Substitutions in a helical minibinder against CheW

The binder covers a patch of the bacterial chemotaxis protein CheW formed mainly by β-strands and a short helix, where hydrophobic side chains lie among charged ones. All structures and binding outcomes described here are computed, not measured.

Target sequence: MASGSTVATKGAAIGVSPLAVDLQDKARESASSLLQLVSFSLDEEVFGIEILHVQEIIRMVGVTYVPNAPPFVKGVINLRGRIIPVIALRERLGFPPTEPTKHTRILVVELSSRVIGFVVDAVSEVLRVPTETIEDAPTMASTVDAAYIVGVVKLPDKLMILLDLERLVAHE

Starting binder sequence: NIDEEFDRLRDLLLRLKASYARFEQRYKAAVGAGDEEDAEFFSRRMDRLINRMLNTLNDMIKLLKQ

Co-folded model of the target and the binder:
């Protein structure tokens, strides 16, 4: 048995017999087959975005209104000298507006070299999901337009909707 | 204090993301050149950076909950 790999510390070689596995290829394939997400909520619905987009997560702060902005643009914030637009994600996705709570967060995200804040009801956790568990968006997603959905992931007792943030901020 | 710890976590996250982007560029170049040894090296570095980013974000989320 070819078992000289540092990866096989407990013989928990997941999913494939040791005889068929090049450990270098398996490690690379395993890394490329996992998606790392931060999850957050709007009402009772759970959403996710890739952690690579996230610059920081902050508590709700005062937002400076910008005249003539699209309705879903809440305004701007000054983040350490940088003016960042803030999007009310609830309104962008068709949820009723609501008042901020102590759980309200701004997800500060980098998209195509822009930095944008998204207001969410709460941030829950960071998790890894296998890419093969991501399913196509349901055709009957009534609240969120399928054009903004990358896919869905079944979690214990809930469904997480993966959002395409680039499409959410595109003006077309 | 909490504000200082949050600032350190944010700064760390940004540095990790910058390092990840640099290794990702090198990984893509190694794959395009057929350099399997370099591609593996950069891939392992990217994996370690991802794990650190996950831990850093989790710590930020916990800190914000107080």
């Amino acid at each position: 048995m070819a078992s000289g790999s540092t990866v096989a510390t407990k013989g928990a070689a997941i999913g494939v017999s040791p005889l068929a596995v090049d450990l270098q290829d398996k490690a690379r394939e395993s890394a490329s087959s996992l998606l790392q997400l931060v999850s957050f909520s709007l009402d009772e619905e759970v959403f996710g975005i890739e952690i690579l987009h996230v610059q920081e997560i902050i508590r709700m702060v005062g937002v400076t209104y910008v005249p003539n902005a699209p309705p879903f643009v809440k305004g701007v914030i000054n983040l350490r000298g940088r003016i960042i637009p803030v999007i009310a994600l609830r309104e962008r996705l068709g949820f009723p507006p609501t008042e901020p709570t102590k759980h309200t967060r701004i997800l500060v995200v980098e998209l195509s070299s822009r930095v944008i804040g998204f207001v969410v009801d709460a941030v829950s956790e960071v998790l890894r999901v296998p890419t093969e568990t991501i399913e196509d968006a349901p055709t009957m997603a009534s609240t969120v337009d399928a054009a903004y959905i990358v896919g869905v992931v079944k979690l214990p007792d809930k469904l997480m909707i993966l959002l395409d943030l680039e499409r959410l901020v595109a003006h077309e | 204090n909490i504000d200082e710890e949050f600032d350190r976590l944010r700064d760390l996250l940004l540095r990790l993301k910058a390092s990840y982007a640099r290794f990702e560029q090198r990984y893509k170049a190694a794959v395009g050149a057929g350099d399997e040894e370099d591609a593996e090296f950069f891939s392992r570095r990217m994996d370690r950076l991802i794990n650190r980013m996950l831990n850093t974000l989790n710590d930020m989320i916990k800190l914000l909950k107080q």

The starting binder has two helices. The first runs along target residues Leu52 to Ile58, while the second lays nonpolar side chains against target Ile51, Leu52, Val54, Ile57, Val123 and Val126. Each mutant carries substitutions in the binder and is compared with the parent, meaning the leading design at that point.

Mutant 1. In N51L + K65R, binder Asn51 starts out hydrogen-bonded to target Arg128, and Lys65 grazes target Arg105, Val123 and Ser124. For this pair, predicted binding to the target is steady, and the parent stays. Leu51 rests against Arg128, while Arg65 hydrogen-bonds to the backbone of Ser124. Either these contacts matter little or the loss and gain cancel.

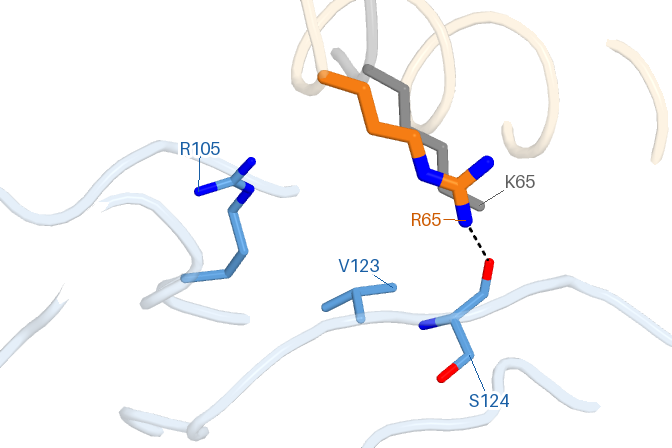
K65R beside target Arg105, Val123 and Ser124, with the old side chain gray, the new one orange and target residues blue. Each close-up shows one of several predicted models, with close polar atoms joined by dashes; the text follows the consensus of the predictions, so the two can differ.

Mutant 2. R10H + L14N replaces binder Arg10, which touches target Glu56 and the like-charged Arg80, and Leu14, which touches target Gln55. Following these substitutions, the modelled complex is about equally stable, and neither is kept. The binder docks differently, with His10 hydrogen-bonding to target Glu125 and Asn14 just reaching it. This therefore says little about either position in the original arrangement.

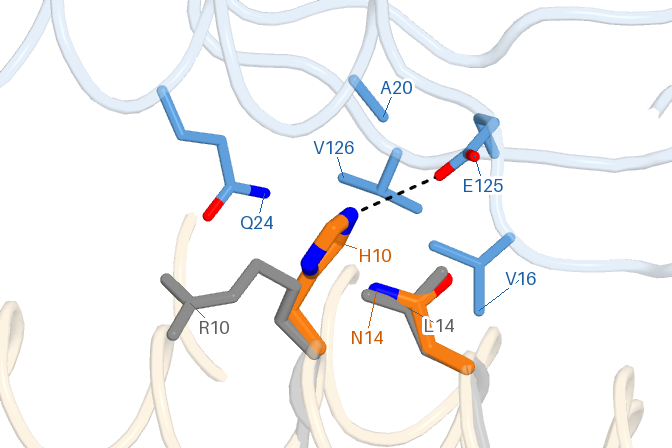
R10H + L14N near target Gln24, Glu125 and Val126, with the old binder superimposed on the new pose.

Mutant 3. R45E + I50L changes binder Arg45, which has no lasting target contact, and Ile50, which lies against target Gln36 and Leu52. According to the structural model, the pair greatly increases binding, and this mutant becomes the parent. Leu50 also reaches target Ile51. Elsewhere, binder Asn58 gains a hydrogen bond to the backbone of target Val126 and binder Ile61 meets target Ser124, while binder Lys17 leaves target Gln55. Leucine suits a helix better than β-branched isoleucine and may seat this one better. Glu45 makes no regular contact but could act through charge, so the credit cannot be divided.

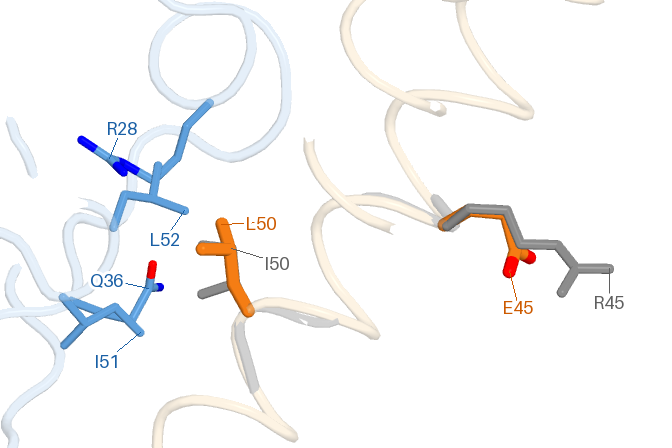
R45E + I50L with target Arg28, Gln36, Ile51 and Leu52, the old binder overlaid on the new pose.

Mutant 4. K17L + K65E replaces binder Lys17, which hydrogen-bonds to the backbone of target Leu52, and Lys65, which skims target Arg59, Arg105, Val123 and Ser124. For this mutant, predicted binding is far lower, and it is dropped. No reliable docked arrangement emerges, so new contacts cannot be described. Leucine cannot make the lysine's hydrogen bond, which is a plausible cause, but the charge reversal at position 65 may contribute.

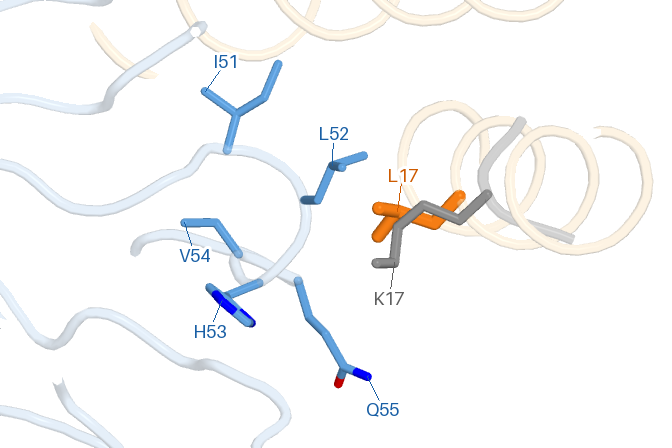
K17L beside the target stretch from Ile51 to Gln55.

Mutant 5. Y27F + K65Y alters binder Tyr27, which touches target Ala27, and the loosely engaged Lys65. Following the change, the computed complex is less stable, and the parent stands. Phe27 has no consistent partner. Tyr65 lies against target His103, Arg105 and Val123 and hydrogen-bonds to the backbones of His103 and Val123. Binder Leu63 gains a backbone hydrogen bond to target Arg59, but binder Leu64 loses its packing against Arg105. The ring may be displacing a more useful contact, though Y27F could share the blame.

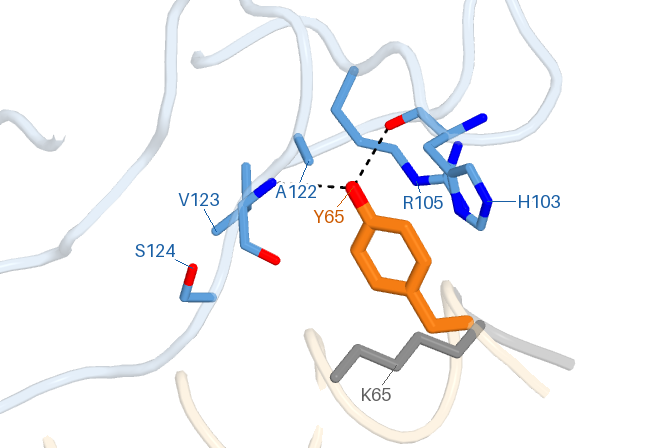
K65Y among target His103, Arg105, Ala122, Val123 and Ser124.

Mutant 6. M60F + K65R changes binder Met60, which rests on target Glu56, together with Lys65 at the edge of the site. The model predicts decreased binding, so the pair is discarded. Phe60 still meets Glu56 and Arg65 again bonds to the backbone of target Ser124, but the binder moves and its Phe6 loses target Ile58. Since K65R appears tolerated in mutant 1, the rigid ring at position 60 is the likelier cause.

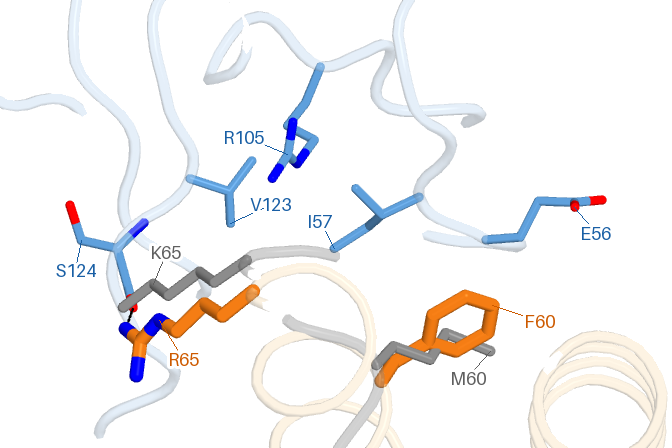
M60F + K65R with target Glu56, Ile57, Arg105, Val123 and Ser124.

Mutant 7. In Y20H + N58T, binder Tyr20 begins against target Leu52, and Asn58 hydrogen-bonds to the backbone of target Val126. For these substitutions, expected binding is steady, and the parent is retained. His20 keeps the Leu52 contact, whereas Thr58 only brushes Val126. As the binder resettles, its Lys17 regains target Gln55 and its Ile61 leaves target Ser124. A smaller ring seems adequate at position 20, and the Asn58 bond looks dispensable.

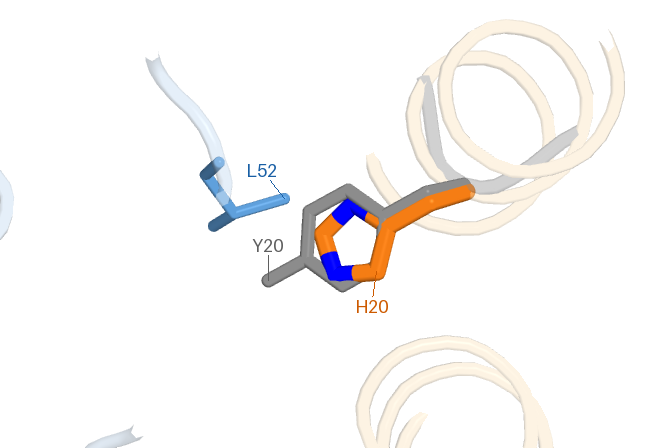
Y20H beside target Leu52, with the old binder placed on the new pose.

Mutant 8. L13F + L54M replaces binder Leu13, which touches target Gln55, and Leu54, which touches target Gln36, Val126 and Arg128. Following these substitutions, the predicted complex is more stable, and both pass into the new parent. Phe13 adds target Val54 and Met54 adds target Leu127, although binder Phe6 loses target Ile58 and binder Ile61 loses target Ser124. Both new side chains reach further and probably cover more nonpolar surface, but neither is tested alone.

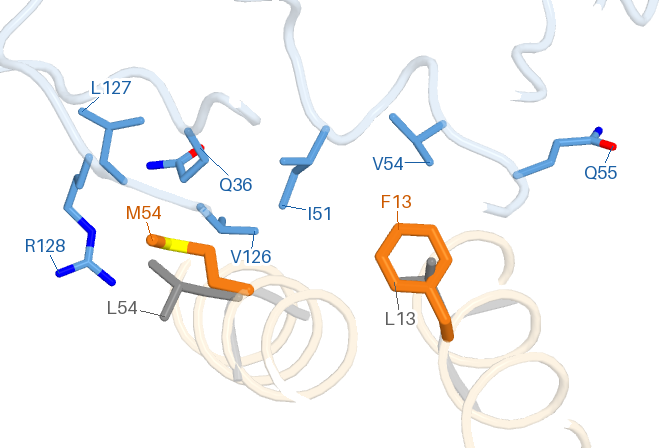
L13F + L54M with target Gln36, Val54, Gln55, Val126, Leu127 and Arg128.

Mutant 9. G32M + L64F changes binder Gly32, which has no regular target partner, and Leu64, which sits against target Ile57, Arg59 and Arg105 and bonds through its backbone to both arginines. According to the model, this decreases binding, and the parent remains. Phe64 adds target Ile58 but lacks those hydrogen bonds. Binder Leu57 gains target Val38, while binder Met60 loses target Glu56. The ring may push the helix end out of bonding position, though Met32, still unengaged, could affect the binder's fold.

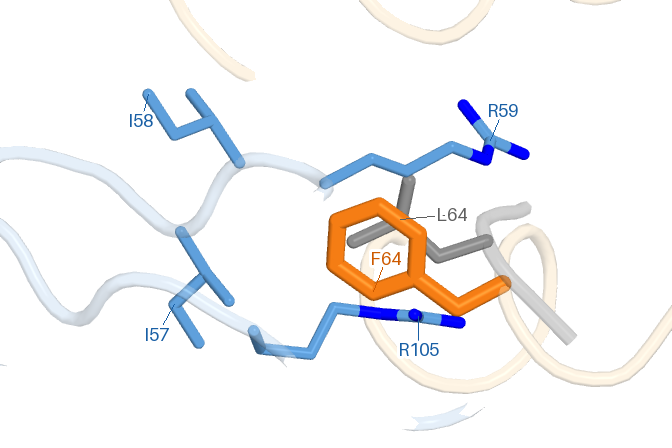
L64F against target Ile57, Ile58, Arg59 and Arg105.

Mutant 10. F6H + R48S replaces binder Phe6, now only grazing target Glu56 and Ile57, and Arg48, which holds no consistent target contact. For this pair, computed binding is higher, and the mutant becomes the parent. His6 hydrogen-bonds to the backbone of target Ile57. The binder moves so that its Met60 reaches Ile57 and its Leu64 exchanges packing on target Arg59 for Ile58. A polar ring plausibly suits this exposed backbone better than phenylalanine, although Ser48, which stays clear of the target, may also help indirectly.

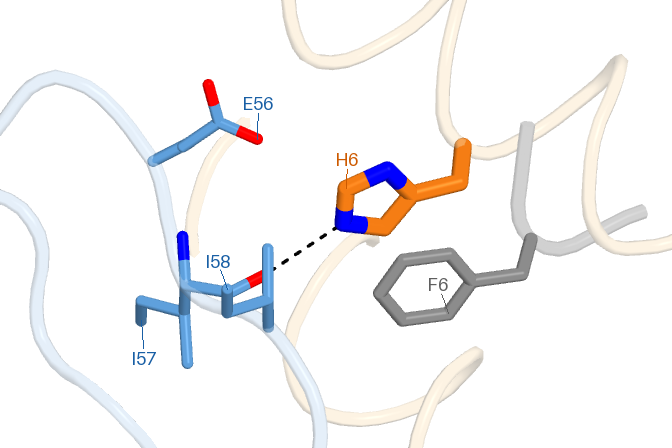
F6H beside target Glu56, Ile57 and Ile58.

Mutant 11. E40A + N58E alters binder Glu40, which makes no lasting contact, and Asn58, the hydrogen-bond partner of target Val126. Following the change, the modelled complex is about as stable, and it is not adopted. Glu58 touches Val126 without the bond, as expected of a carboxylate with no hydrogen to donate. Binder Leu57 gains target Val38 and binder Ile61 loses target Glu125. Again the bond seems optional.

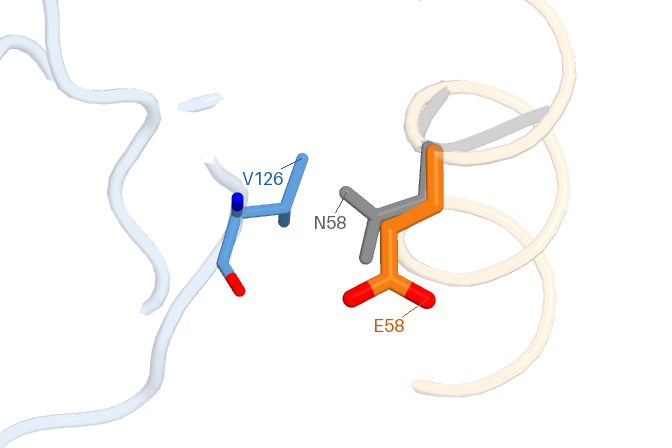
N58E next to target Val126, with the old binder superimposed on the new pose.

Mutant 12. N51D + N58E acidifies two binder asparagines, which hydrogen-bond to target Arg128 and the target Val126 backbone, respectively. The model leaves predicted binding essentially unaffected, and the parent stays. Asp51 forms a salt bridge with Arg128, Glu58 rests on Val126, and binder Leu57 picks up target Val38. An exposed salt bridge may barely repay the cost of shedding water.

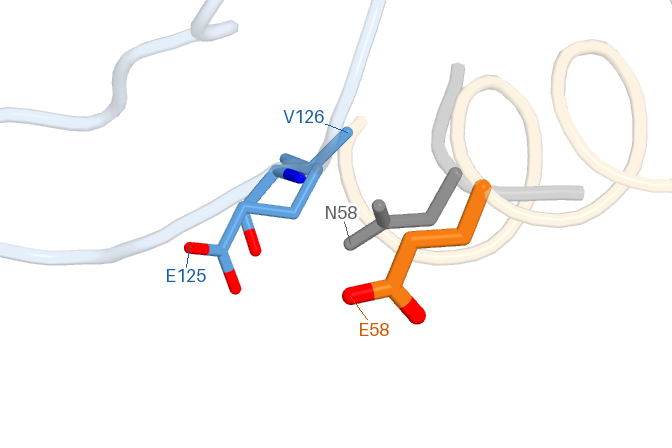
N58E beside target Glu125 and Val126.

Mutant 13. F13L + N51D returns binder Phe13, which covers target Val54 and Gln55, to leucine and again replaces the Asn51 that bonds to target Arg128. For this mutant, predicted binding is steady, and neither substitution is kept. Leu13 touches only Gln55, and the salt bridge recurs. Binder Lys17 now leans on Val54 instead of bonding to its backbone, and binder Asn58 loses target Val126. Tolerance of the reversion hints that Met54 matters more in mutant 8, unless Asp51 is compensating.

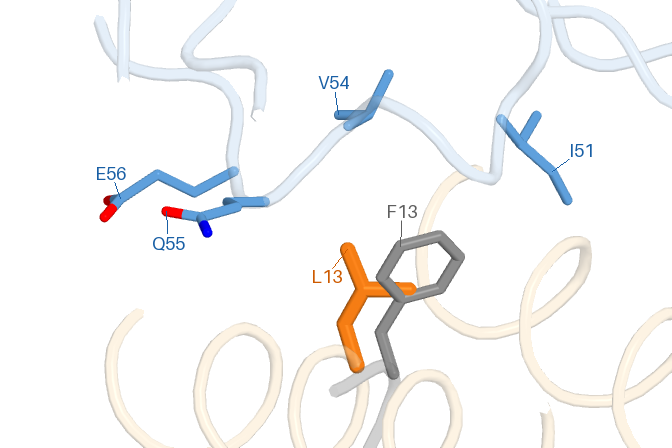
F13L with target Ile51, Val54, Gln55 and Glu56.

Mutant 14. F41Y + N51L changes binder Phe41, which has no regular target contact, and Asn51 opposite target Arg128. Following these substitutions, the computed complex is about equally stable, so the parent stands. Tyr41 remains unengaged and Leu51 hardly reaches Arg128, while binder Glu36 and Met53 gain target Leu23 and Ile51, respectively. Position 51 appears not to need a polar partner for the arginine.

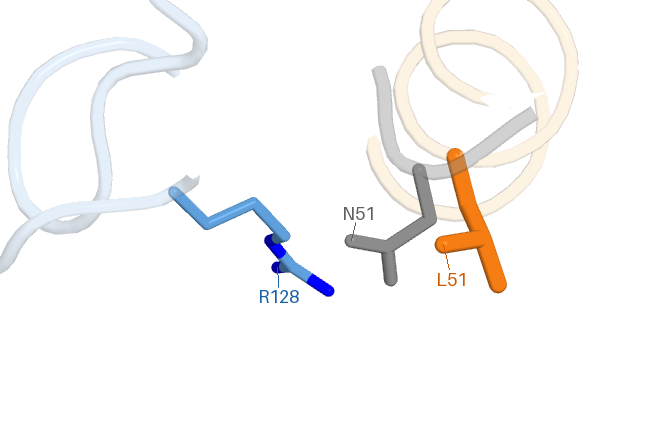
N51L opposite target Arg128.

Mutant 15. F13P + E37H replaces binder Phe13, against target Val54 and Gln55, and Glu37, which lacks a consistent partner. According to the model, this sharply decreases binding, and it is rejected. Pro13 scarcely reaches those residues, and His37 stays unengaged. The binder moves and makes some new contacts, but its Lys17 loses the bond to the Val54 backbone and its Leu57 loses target Ile57 and Val126. Since leucine is tolerated at position 13, proline's disruption of the helix is the likely cause, though His37 is not excluded.

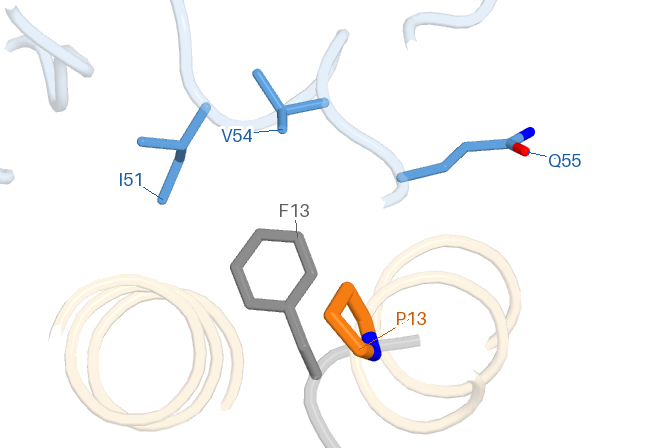
F13P near target Ile51, Val54 and Gln55.

Mutant 16. R10W + E37Y changes binder Arg10, beside target Glu56 and Arg80, and the unengaged Glu37. For this pair, expected binding is lower, and the parent remains. Trp10 spreads across target Val54 to Ile57 and hydrogen-bonds to the Ile57 backbone. The binder is displaced, and despite gains elsewhere, its Phe13, Leu57 and Met60 lose target Gln55, Val54 and Glu56, respectively. Tryptophan may crowd out its neighbors. Tyr37 finds no partner, but both mutants lacking Glu37 fare worse, so that charge could also matter.

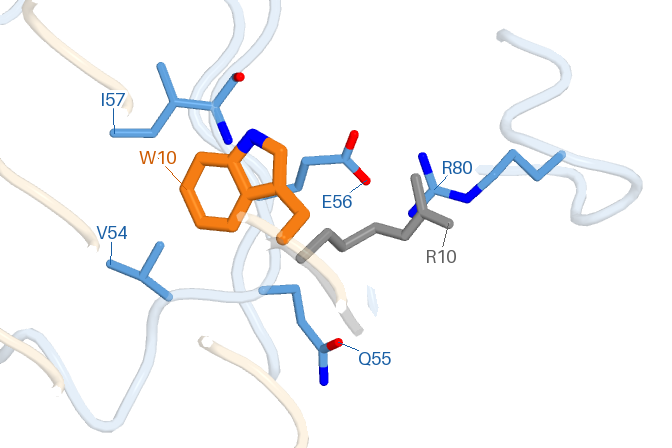
R10W with target Val54, Gln55, Glu56, Ile57 and Arg80.

Mutant 17. Y27Q + N58S replaces binder Tyr27, which no longer holds a target contact, and Asn58, bonded to target Val126. Following the change, the predicted complex is about as stable, and it is set aside. Gln27 is also unengaged, and Ser58 only skims Val126. Like threonine and glutamate, serine suggests that position 58 is permissive.

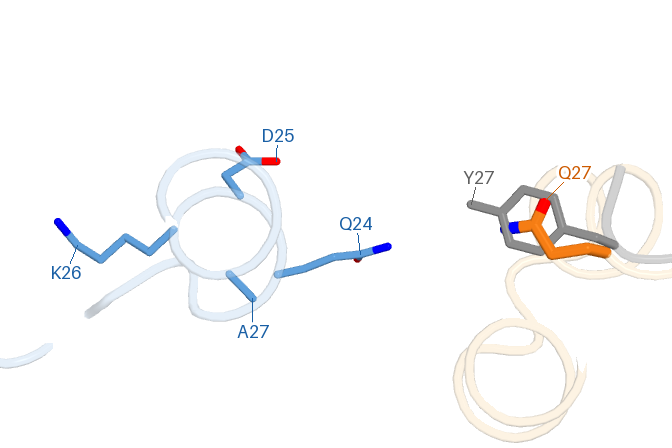
Y27Q near target Gln24, Asp25, Lys26 and Ala27.

Mutant 18. E40D + L50M alters binder Glu40, without a regular contact, and Leu50, against target Gln36 and Leu52. In the model, these leave binding about the same, and neither is carried forward. The binder moves, and Met50 keeps both partners while adding target Ile51. Methionine, like leucine, is nonpolar and comfortable in a helix, which may explain the tolerance.

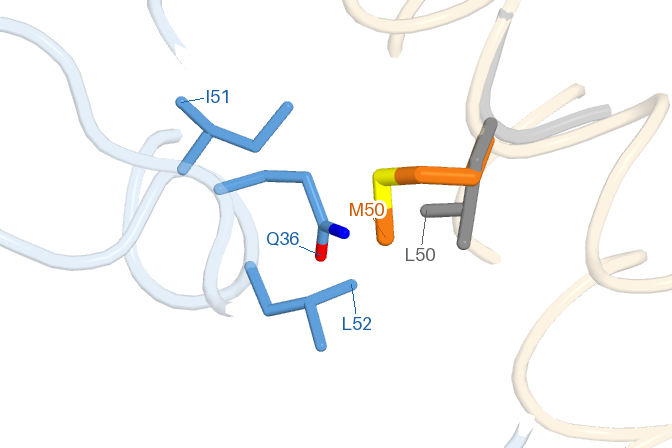
L50M with target Gln36, Ile51 and Leu52.

Mutant 19. V31S + E40D changes binder Val31 and Glu40, neither of which consistently touches the target. For this pair, computed binding is steady, and the parent stays. The binder repositions, but neither new side chain engages the target, consistent with both lying outside the interface.

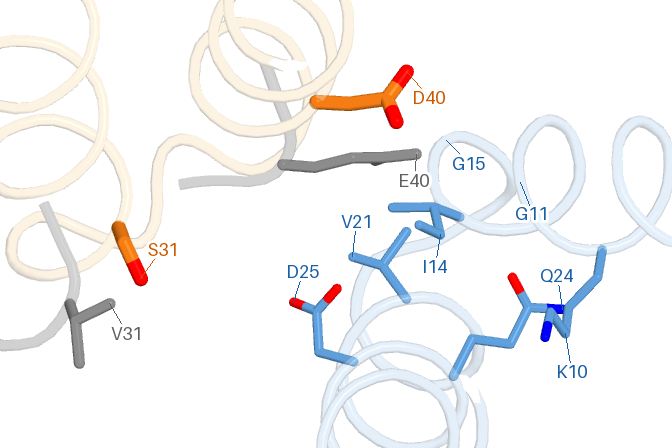
V31S + E40D with target Lys10, Ile14, Val21, Gln24 and Asp25, among others.

The best design overall is mutant 10, which carries F6H + L13F + R45E + R48S + I50L + L54M. Its modelled interface is confident, and it is predicted to bind far better than the starting binder.

Final binder sequence: NIDEEHDRLRDLFLRLKASYARFEQRYKAAVGAGDEEDAEFFSREMDSLLNRMMNTLNDMIKLLKQ

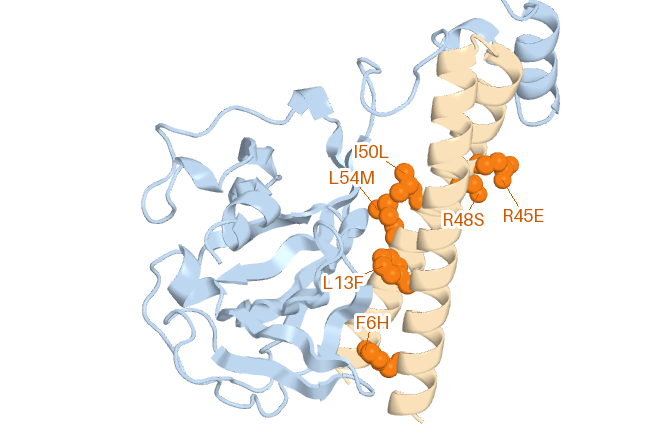
The final complex, with the target pale blue, the binder pale orange and side chains that differ from the start as orange spheres.

The predictions favor a nonpolar face on the binder's second helix. It uses leucine or methionine at position 50 and Met53 by target Leu52, Met54 along target Val126 to Arg128, and Leu57 among target Ile51, Val54, Ile57 and Val126. Binder Met60, Ile61 and Leu64 gather around target Ile57, with the Leu64 backbone bonding to target Arg59 and Arg105. Binder Met53, Leu57 and Ile61 are never varied, so their roles rest on contacts alone.

On the first helix, the predictions favor side chains that hydrogen-bond to the target's backbone: His6 to target Ile57, and Lys17 to target Leu52 and Val54. Binder position 13 takes phenylalanine or leucine, and position 20 tyrosine or histidine. Binder positions 51 and 58 are permissive, while Glu45 and Ser48 accompany predicted gains without steady contacts of their own.

With the caveat that every substitution comes paired, the predictions argue against proline at binder position 13, replacing Lys17 with leucine, and glutamate at 65. They also disfavor the bulky aromatics tried at 10, 60, 64 and 65, whose new or retained contacts come with the loss of others.